# Recognition of a choline-binding protein by a helical minibinder

A protein surface made of strands and loops poses a mixed chemical problem. Its exposed nonpolar side chains can be covered, but the amides, hydroxyls and charges between them are already well served by water, and a partner must replace the hydrogen bonds it displaces. The surface here belongs to a choline-binding protein from Lactobacillaceae, and the partner is an 84-residue minibinder with three helices and a trailing loop.

Target sequence: MLKGILSKIMISGTLLVGLMSATAFASTWTISQENVSDSGRWSTLGSSNTKTTNDNDASFNGDALPNWKGYNVKLINSKLEARSSKTGLYLDKTSYAGNNSGLVGYGYYADVRSAPSEPNFSNVKLHFSADHK

Starting binder: MLSDEEFEELLERKARLLASLAGQSPELLARAFNELISIAMAQASSRRQQRRAWRVLQRQFMRLFRRAKRRHPASDEPAGSSSQ

Structure prediction before any mutation:
């Protein structure tokens, strides 16, 4: 018998999700540290943030932005698909990216790019939320 | 200062180290990638080497990351949501 126990675990996954919901829905910032290429190329993935509301924007705040020519940021899913418009990323200032298409209960990431004219790589640090903060 | 050949050997070693983390969580893979790419960038002596390091390590990372996300599907969006 293929894992009748596994089937029962899958059926009782509602209880496990309920327990995770009780502990997982504190709306928080996620700190993400990302390597950003030159020439306006988007980064890949850093740390994830779970979306907890139906807010139409996502929130970003730069903690360490080495290159002065600037950065853009957007919300993405784990497949690198955009889940928001892009916006500027600024040091110690919260910016908001609209058209948030993320789904409540799922994890999202900040995707960061340098300016198109940027010749240097950098390591950036930011905090962000898939929700409005 | 590393020659192009020595730098390629460095990148191969970092890519193998990253590959040795196959089966680890998506979060651990992302942290490891960011550490390894930072090390490679510190050793690069030209923009060409920097772009090469990015290409090699990011490619390896994304391969491992996609596999890790398939193993943890509860944190991924449903397949139909990508059309939104």
């Amino acid at each position: 018998m293929l894992k009748g126990i596994l089937s029962k675990i899958m059926i009782s996954g509602t209880l496990l999700v309920g327990l995770m919901s009780a502990t997982a829905f504190a709306s928080t910032w996620t700190i993400s540290q990302e390597n950003v290429s030159d020439s306006g190329r988007w980064s890949t993935l850093g740390s994830s943030n779970t979306k907890t509301t139906n807010d139409n924007d996502a929130s970003f705040n730069g903690d360490a932005l080495p290159n002065w020519k600037g950065y853009n940021v957007k919300l993405i899913n784990s497949k690198l698909e955009a889940r928001s418009s892009k916006t500027g990323l600024y040091l110690d200032k919260t910016s908001y990216a609209g058209n948030n298409s993320g789904l409540v209960g799922y994890g999202y990431y900040a995707d960061v790019r340098s300016a198109p004219s940027e010749p240097n790589f950098s390591n950036v640090k930011l905090h962000f939320s898939a929700d409005h903060k | 200062m590393l020659s192009d050949e020595e730098f390629e050997e460095l990148l191969e070693r970092k890519a193998r180290l990253l590959a040795s983390l196959a089966g680890q969580s998506p979060e651990l893979l992302a942290r490891a990638f960011n550490e390894l790419i930072s090390i490679a960038m510190a050793q690069a002596s030209s923009r060409r080497q920097q772009r090469r390091a990015w290409r090699v390590l990011q490619r390896q990372f994304m391969r491992l990351f996609r596999r890790a996300k398939r193993r943890h599907p509860a944190s991924d969006e449903p397949a139909g949501s990508s059309s939104q």

Every structure and binding verdict below is predicted by computation, and none is measured. Each mutant is built on and compared with the working design, the best found so far. Target residues are labelled as such, and all others belong to the binder.

## 1. Q24R

Gln24 lies in the loop before helix 2 and has no lasting contact with the target. Arginine here is predicted to impair binding, and the mutant has no reliable bound arrangement. The contacts do not explain the loss, and glutamine stays.

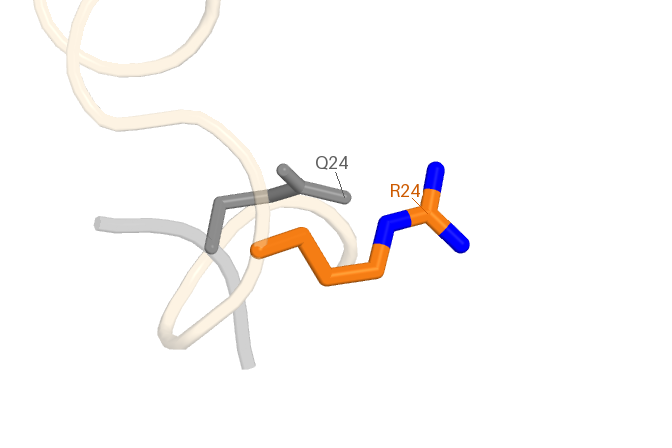
Q24R, with the old side chain gray and the new one orange; target residues, blue in other close-ups, are too distant to appear. These views use one predicted model apiece and draw its polar contacts as dashes; a bond that most other predictions lack is treated as absent in the text.

## 2. E27D/R51F

Glu27 in helix 2 grazes target Tyr109, while Arg51 in helix 3 grazes target Asp38 and Phe121. Predicted affinity is about the same, and the pair is not kept. In a shifted pose, Asp27 hydrogen-bonds to target Ser48 and Tyr109, and Phe51 rests on target Phe121. Phe61 leaves target Thr44, so gains and losses may cancel.

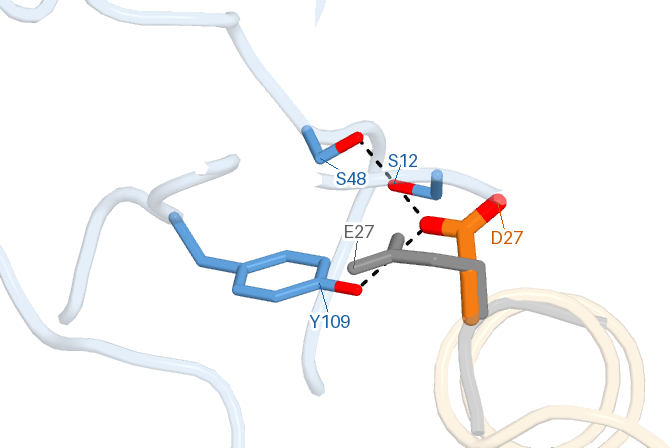
E27D with target Ser12, Ser48 and Tyr109.

## 3. Q50I/F65L

Both positions are in helix 3, where Gln50 lies against target Phe121 and Phe65 against target Leu45. Predicted affinity falls, and no dependable complex emerges. Leucine may cover less surface than the ring, or β-branched isoleucine may suit the helix poorly, but the effects cannot be separated.

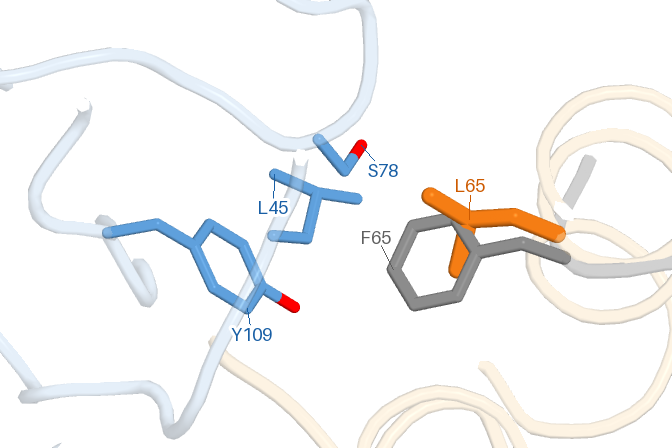
F65L with target Leu45, Ser78 and Tyr109.

## 4. W54R

Trp54 in helix 3 spans target Asn35, Ser37 and Phe121. The mutation is predicted to impair binding and leaves the binder's placement uncertain. A broad, rigid indole can cover polar and aromatic neighbours at once, which a flexible, charged arginine probably cannot do here.

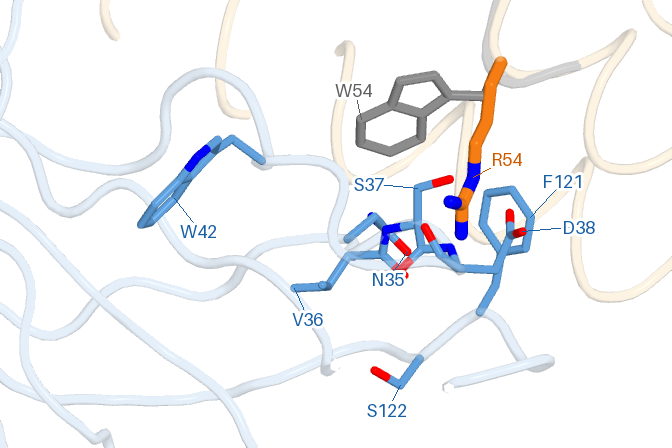
W54R amid target Asn35, Val36, Ser37, Trp42 and Phe121.

## 5. Q50Y

Gln50, the helix 3 neighbour of target Phe121, becomes tyrosine. Modelled binding hardly changes, so the working design stands. Tyr50 finds no stable partner and the binder shifts, bringing Phe33 onto target Trp42 while taking Met62 off target Leu80. The interface appears to trade some contacts for others of similar worth.

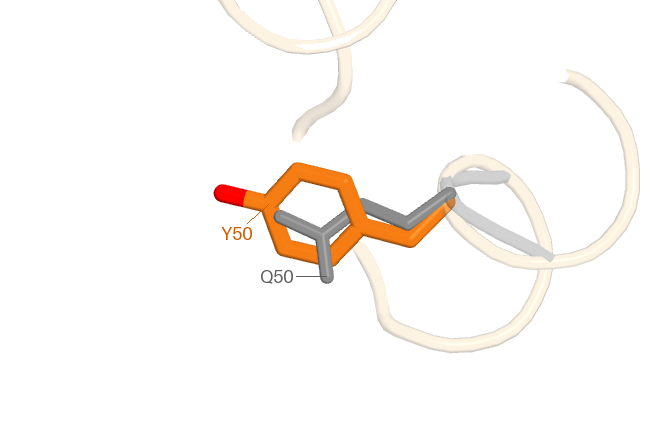
Q50Y, with no target residue near enough to draw.

## 6. E27R/Q50N

Glu27 skims target Tyr109, and Gln50 leans on target Phe121. Reversing the first residue's charge and shortening the second leaves predicted affinity essentially level, and neither change is retained. Arg27 has no persistent contact, while Asn50 still reaches target Phe121, suggesting that the shorter amide does much the same job.

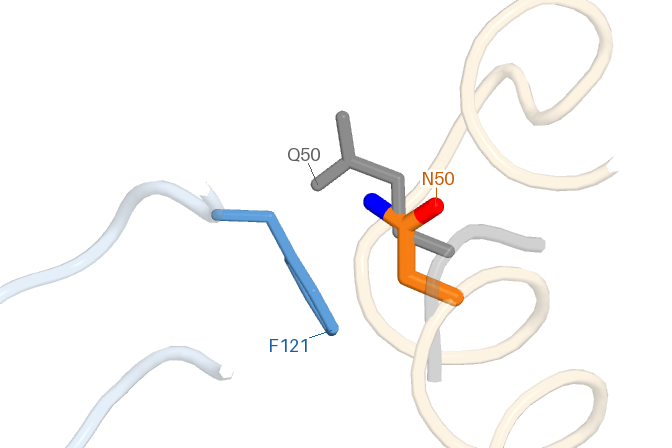
Q50N beside target Phe121.

## 7. I37V/F61W

Ile37 in helix 2 touches target Asn35, and Phe61 in helix 3 covers target Thr44. The mutant is predicted to bind about as well as the working design, which is kept. As the pose shifts, Val37 stays on target Asn35, whereas Trp61 only brushes target Leu45. The original contact at position 61 may contribute little.

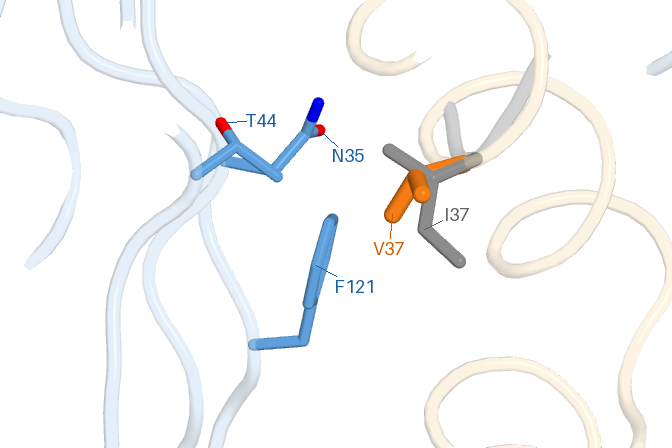
I37V with target Asn35, Thr44 and Phe121.

## 8. Q50M/E77L/S82E

Gln50 meets target Phe121, and Ser82 in the trailing loop lightly touches target Glu81 and Arg83. In the same loop, Glu77 forms a salt bridge with target Arg83, hydrogen-bonds to target Asn77 and Tyr108, and lies against target Tyr106. Together the mutations lower predicted affinity, with no trustworthy pose. Leucine cannot reproduce the carboxylate's polar bonds, a plausible cause that this mutant does not isolate.

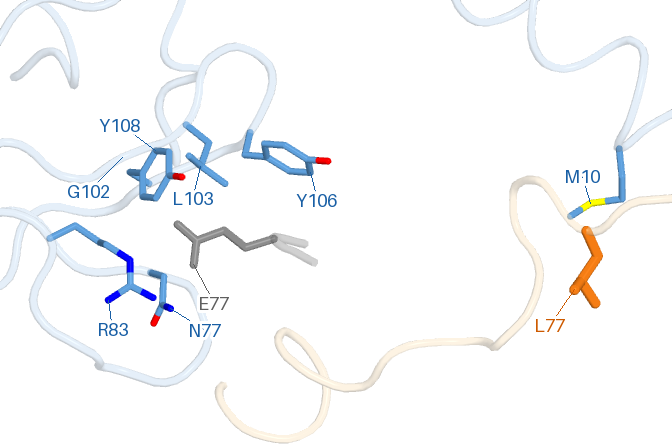
E77L among target Asn77, Arg83, Leu103, Tyr106 and Tyr108.

## 9. M41F

Met41 in helix 2 sits against target Phe121. With phenylalanine in its place, predicted affinity falls and the complex is poorly defined. Two rings can pack well, but only in a suitable geometry, and flexible methionine may fit a space that a rigid ring cannot.

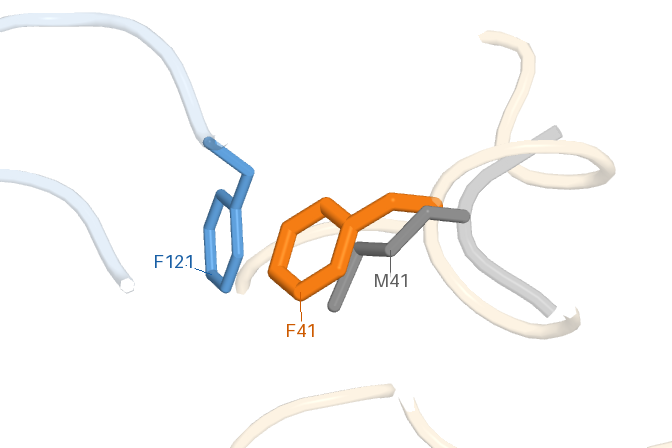
M41F beside target Phe121.

## 10. Q50F

Phenylalanine replaces Gln50, again next to target Phe121. This is predicted to impair binding, and no convincing pose results. Bulk alone is an unlikely cause, since tyrosine is tolerated. The position may prefer a polar group, which glutamine, asparagine and tyrosine all carry.

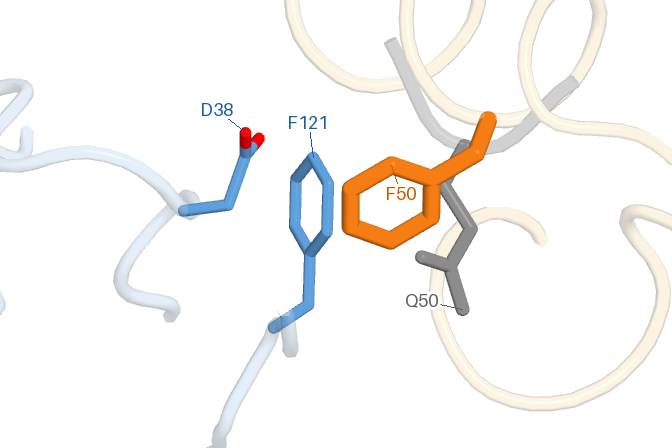
Q50F with target Asp38 and Phe121.

## 11. S38Y

Ser38 in helix 2 hydrogen-bonds to target Asn35. Tyrosine makes little difference to predicted affinity and is not adopted. Its ring lies against target Asn123, and this packing may compensate for the lost hydrogen bond.

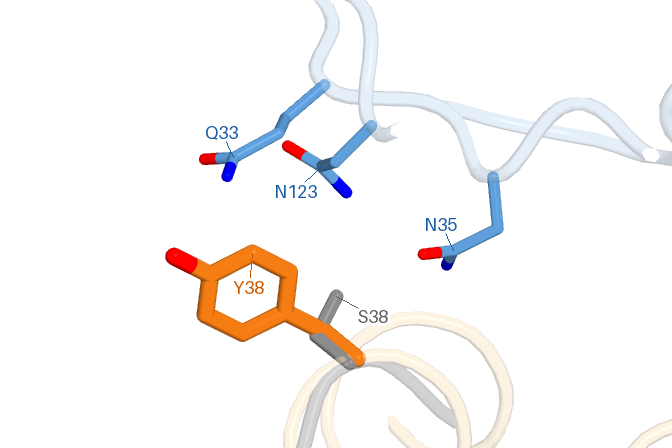
S38Y with target Gln33, Asn35 and Asn123.

## 12. R47Q/Q50M/E77D

In helix 3, Arg47 rests on target Pro119 and Gln50 on target Phe121, while Glu77 bonds to target Asn77, Arg83 and Tyr108. Predicted binding weakens, and the binder cannot be placed reliably. Aspartate keeps the charge but may lack the reach of glutamate. Q50M is shared with mutant 8, however, and either it or R47Q could be responsible.

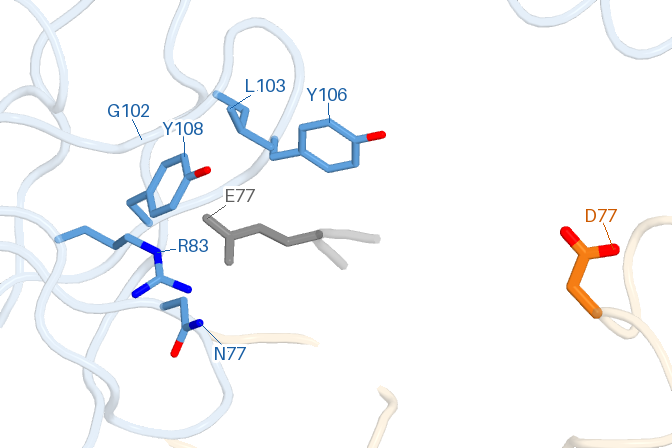
E77D with target Asn77, Arg83, Tyr106 and Tyr108.

## 13. M41E/R47N/S82R

Met41 and Arg47 contact target Phe121 and Pro119 respectively, and Ser82 skirts target Glu81 and Arg83. The combination is predicted to impair binding and yields no credible complex. A carboxylate beside a phenyl ring may be costly to desolvate, and asparagine may fall short of the proline, though neither idea is tested alone.

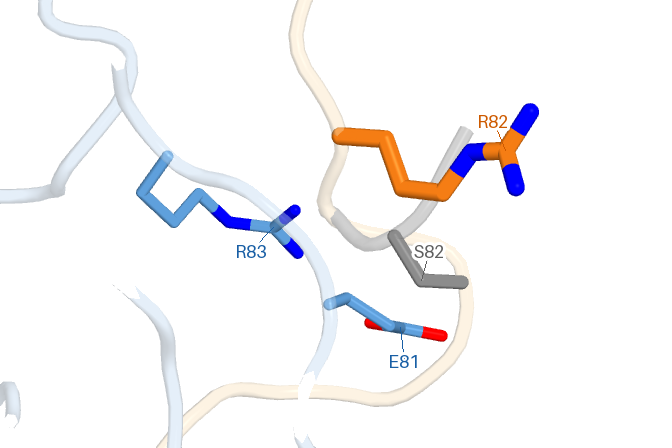
S82R with target Glu81 and Arg83.

## 14. E27P/A74D

Glu27, near the start of helix 2, has only a glancing contact with target Tyr109, and Ala74 in the trailing loop has no regular partner. Predicted affinity rises, and this mutant becomes the working design.

Neither new residue adds a contact. Elsewhere, Asn34 and Ile37 engage target Thr44 as Phe61 leaves it, and Met41 loses target Phe121. The benefit is probably indirect. Proline often suits the first turn of a helix and aspartate suits exposed loops, but either mutation could account for it.

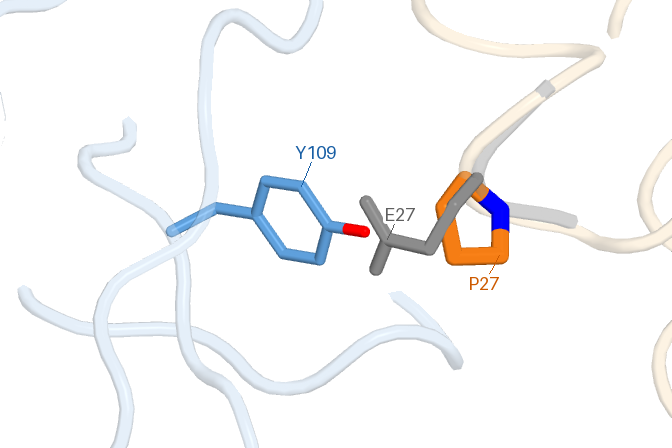
E27P beside target Tyr109.

## 15. R13S

Arg13 in helix 1 makes no sustained contact with the target. Serine is predicted to improve binding and is carried forward. Ser13 also stays off the interface, while Met41 regains target Phe121 and Glu77 loses a contact with target Leu103. Removing a positive charge from an arginine-rich binder may help, but the contacts give no direct explanation.

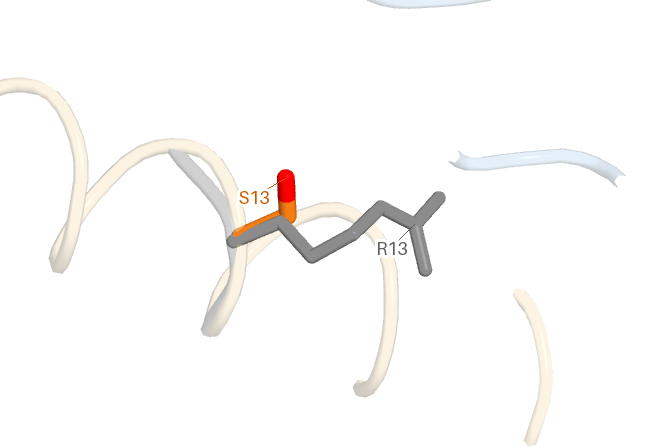
R13S, with no target residue within drawing distance.

## 16. L10I/A30E/L36A

Leu10 in helix 1 has no consistent target partner. In helix 2 of the working design, Ala30 sits against target Leu45 and Leu36 against target Met10. Predicted affinity falls sharply, without a well-defined pose. Glutamate may crowd a nonpolar contact with a charged group, and replacing the two leucines may disturb the binder's own packing.

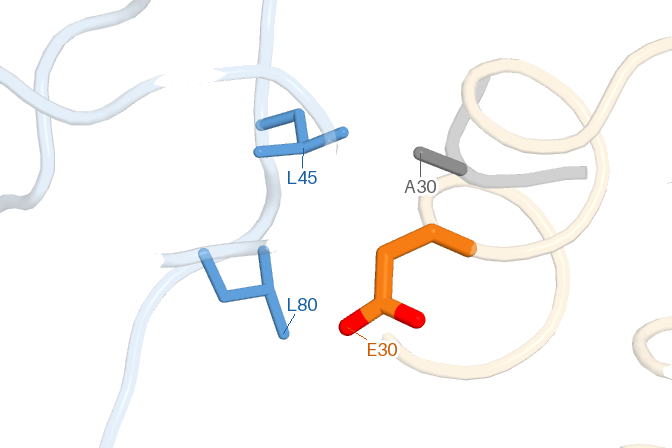
A30E with target Leu45 and Leu80.

## 17. N34L/S81Q/S83K

Asn34 in helix 2 hydrogen-bonds to target Asn35 and Thr44 and to the backbone of target Gln33. In the trailing loop, Ser81 brushes target Arg83 and Leu103, and Ser83 hydrogen-bonds to that arginine. These mutations are predicted to impair binding severely, leaving the pose unresolved. Leucine has no side-chain donor or acceptor, and lysine may repel target Arg83, so both are likely contributors.

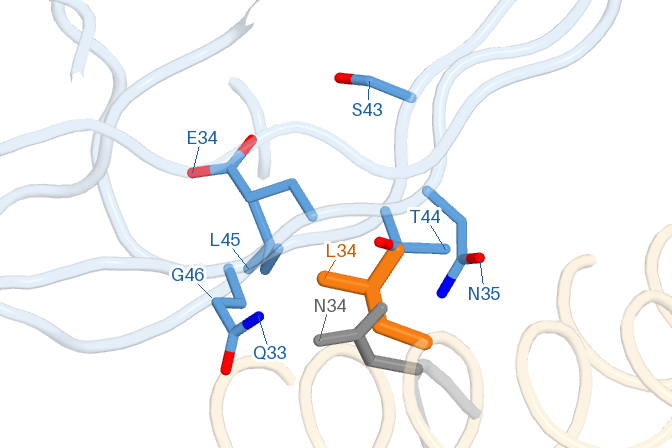
N34L with target Gln33, Asn35, Thr44 and Leu45.

## 18. R47W/W54F/Q58M

All three positions are in helix 3. Arg47 hydrogen-bonds to target Asn120 and the backbone of target Pro119, and Gln58 touches target Trp42. Trp54 now covers target Asn35 to Ser37, Trp42 to Thr44, and Phe121. The fall in predicted affinity is large, and no reliable arrangement remains. Shrinking the indole is a reasonable suspect given mutant 4, although losing the bonds of Arg47 could matter as much.

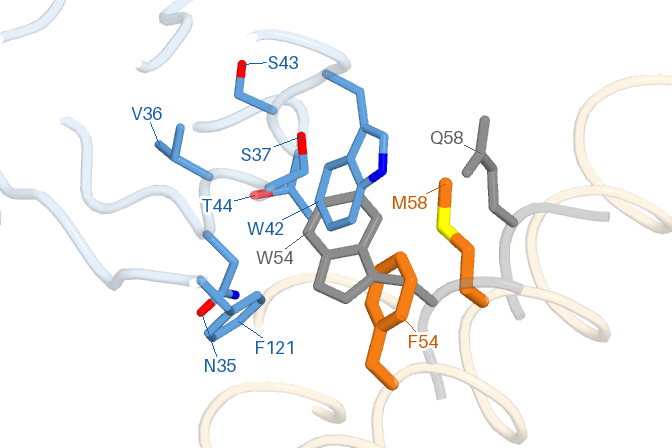
W54F and Q58M with target Asn35, Ser37, Trp42, Thr44 and Phe121.

## 19. R16Q/N34Q/Q58Y

Arg16 in helix 1 has no lasting target contact, Asn34 bonds to target Gln33, Asn35 and Thr44, and Gln58 lies against target Trp42. Predicted affinity rises greatly, and all three mutations enter the working design.

In a shifted pose, Gln34 keeps hydrogen bonds to target Asn35 and Thr44 and reaches the backbone of target Asn35 and Leu45. Tyr58 lies along target Trp42, Ser43 and Thr44 and hydrogen-bonds to that serine's backbone, while Trp54 gives up its contact with the serine. Phe65 settles on target Leu45 and Pro78 on target Leu103.

The longer amide and the phenol probably suit a surface with accessible backbone groups. Gln16 remains without a partner but, like R13S, removes a positive charge from helix 1. No single mutation can be given the credit.

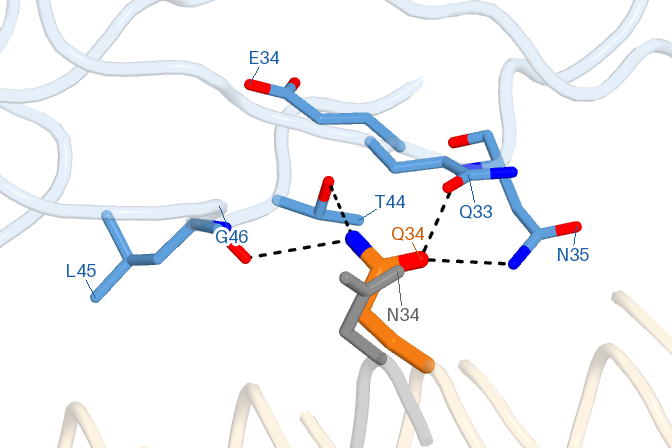
N34Q with target Gln33, Asn35, Thr44 and Leu45.

## What this target asks of a binder

The best design overall is mutant 19, which carries R13S/R16Q/E27P/N34Q/Q58Y/A74D. It is predicted to bind far better than the starting binder, and its interface is modelled with confidence.

Final binder: MLSDEEFEELLESKAQLLASLAGQSPPLLARAFQELISIAMAQASSRRQQRRAWRVLYRQFMRLFRRAKRRHPDSDEPAGSSSQ

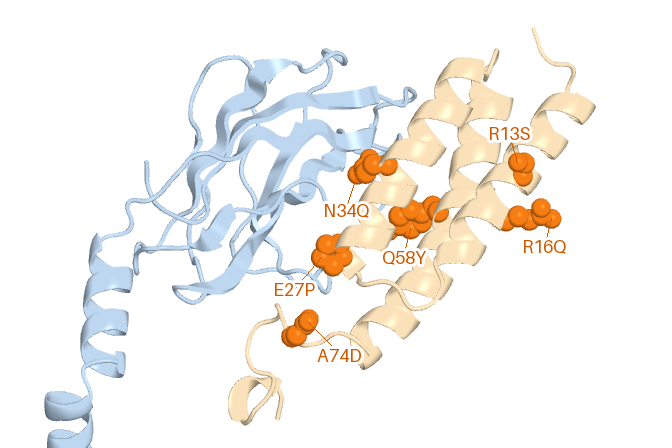
The final complex, with the target pale blue, the binder pale orange and side chains that differ from the start as orange spheres.

The predictions favor a centre that combines hydrogen bonding with broad aromatic cover. An amide at position 34, glutamine in the best design, bonds to target Asn35, Thr44 and nearby backbone. Trp54 and Tyr58 cover the region around target Trp42. Flexible Met41 and a side chain with a polar group at position 50 flank target Phe121, and Arg47 reaches target Pro119 and Asn120.

Toward the other edge, the favored design keeps small Ala30 and aromatic Phe65 against target Leu45, Met62 against target Leu80, and the Glu77 carboxylate among target Asn77, Arg83 and Tyr108. These preferences rest on modelled contacts and, where tested, on combined mutations, so they are less certain. Away from the interface, the predictions favor fewer arginines in helix 1 and the pairing of Pro27 with Asp74.

The clearest changes to avoid are arginine at position 24 or 54 and phenylalanine at position 41 or 50, each of which lowers predicted affinity alone. Leucine at position 34 or 77 and glutamate at position 30 or 41 are also suspect. Added aromatic bulk at positions 38, 51 and 61 brings no predicted gain in the mutants examined, and the one new ring that is retained both covers the target and hydrogen-bonds to it.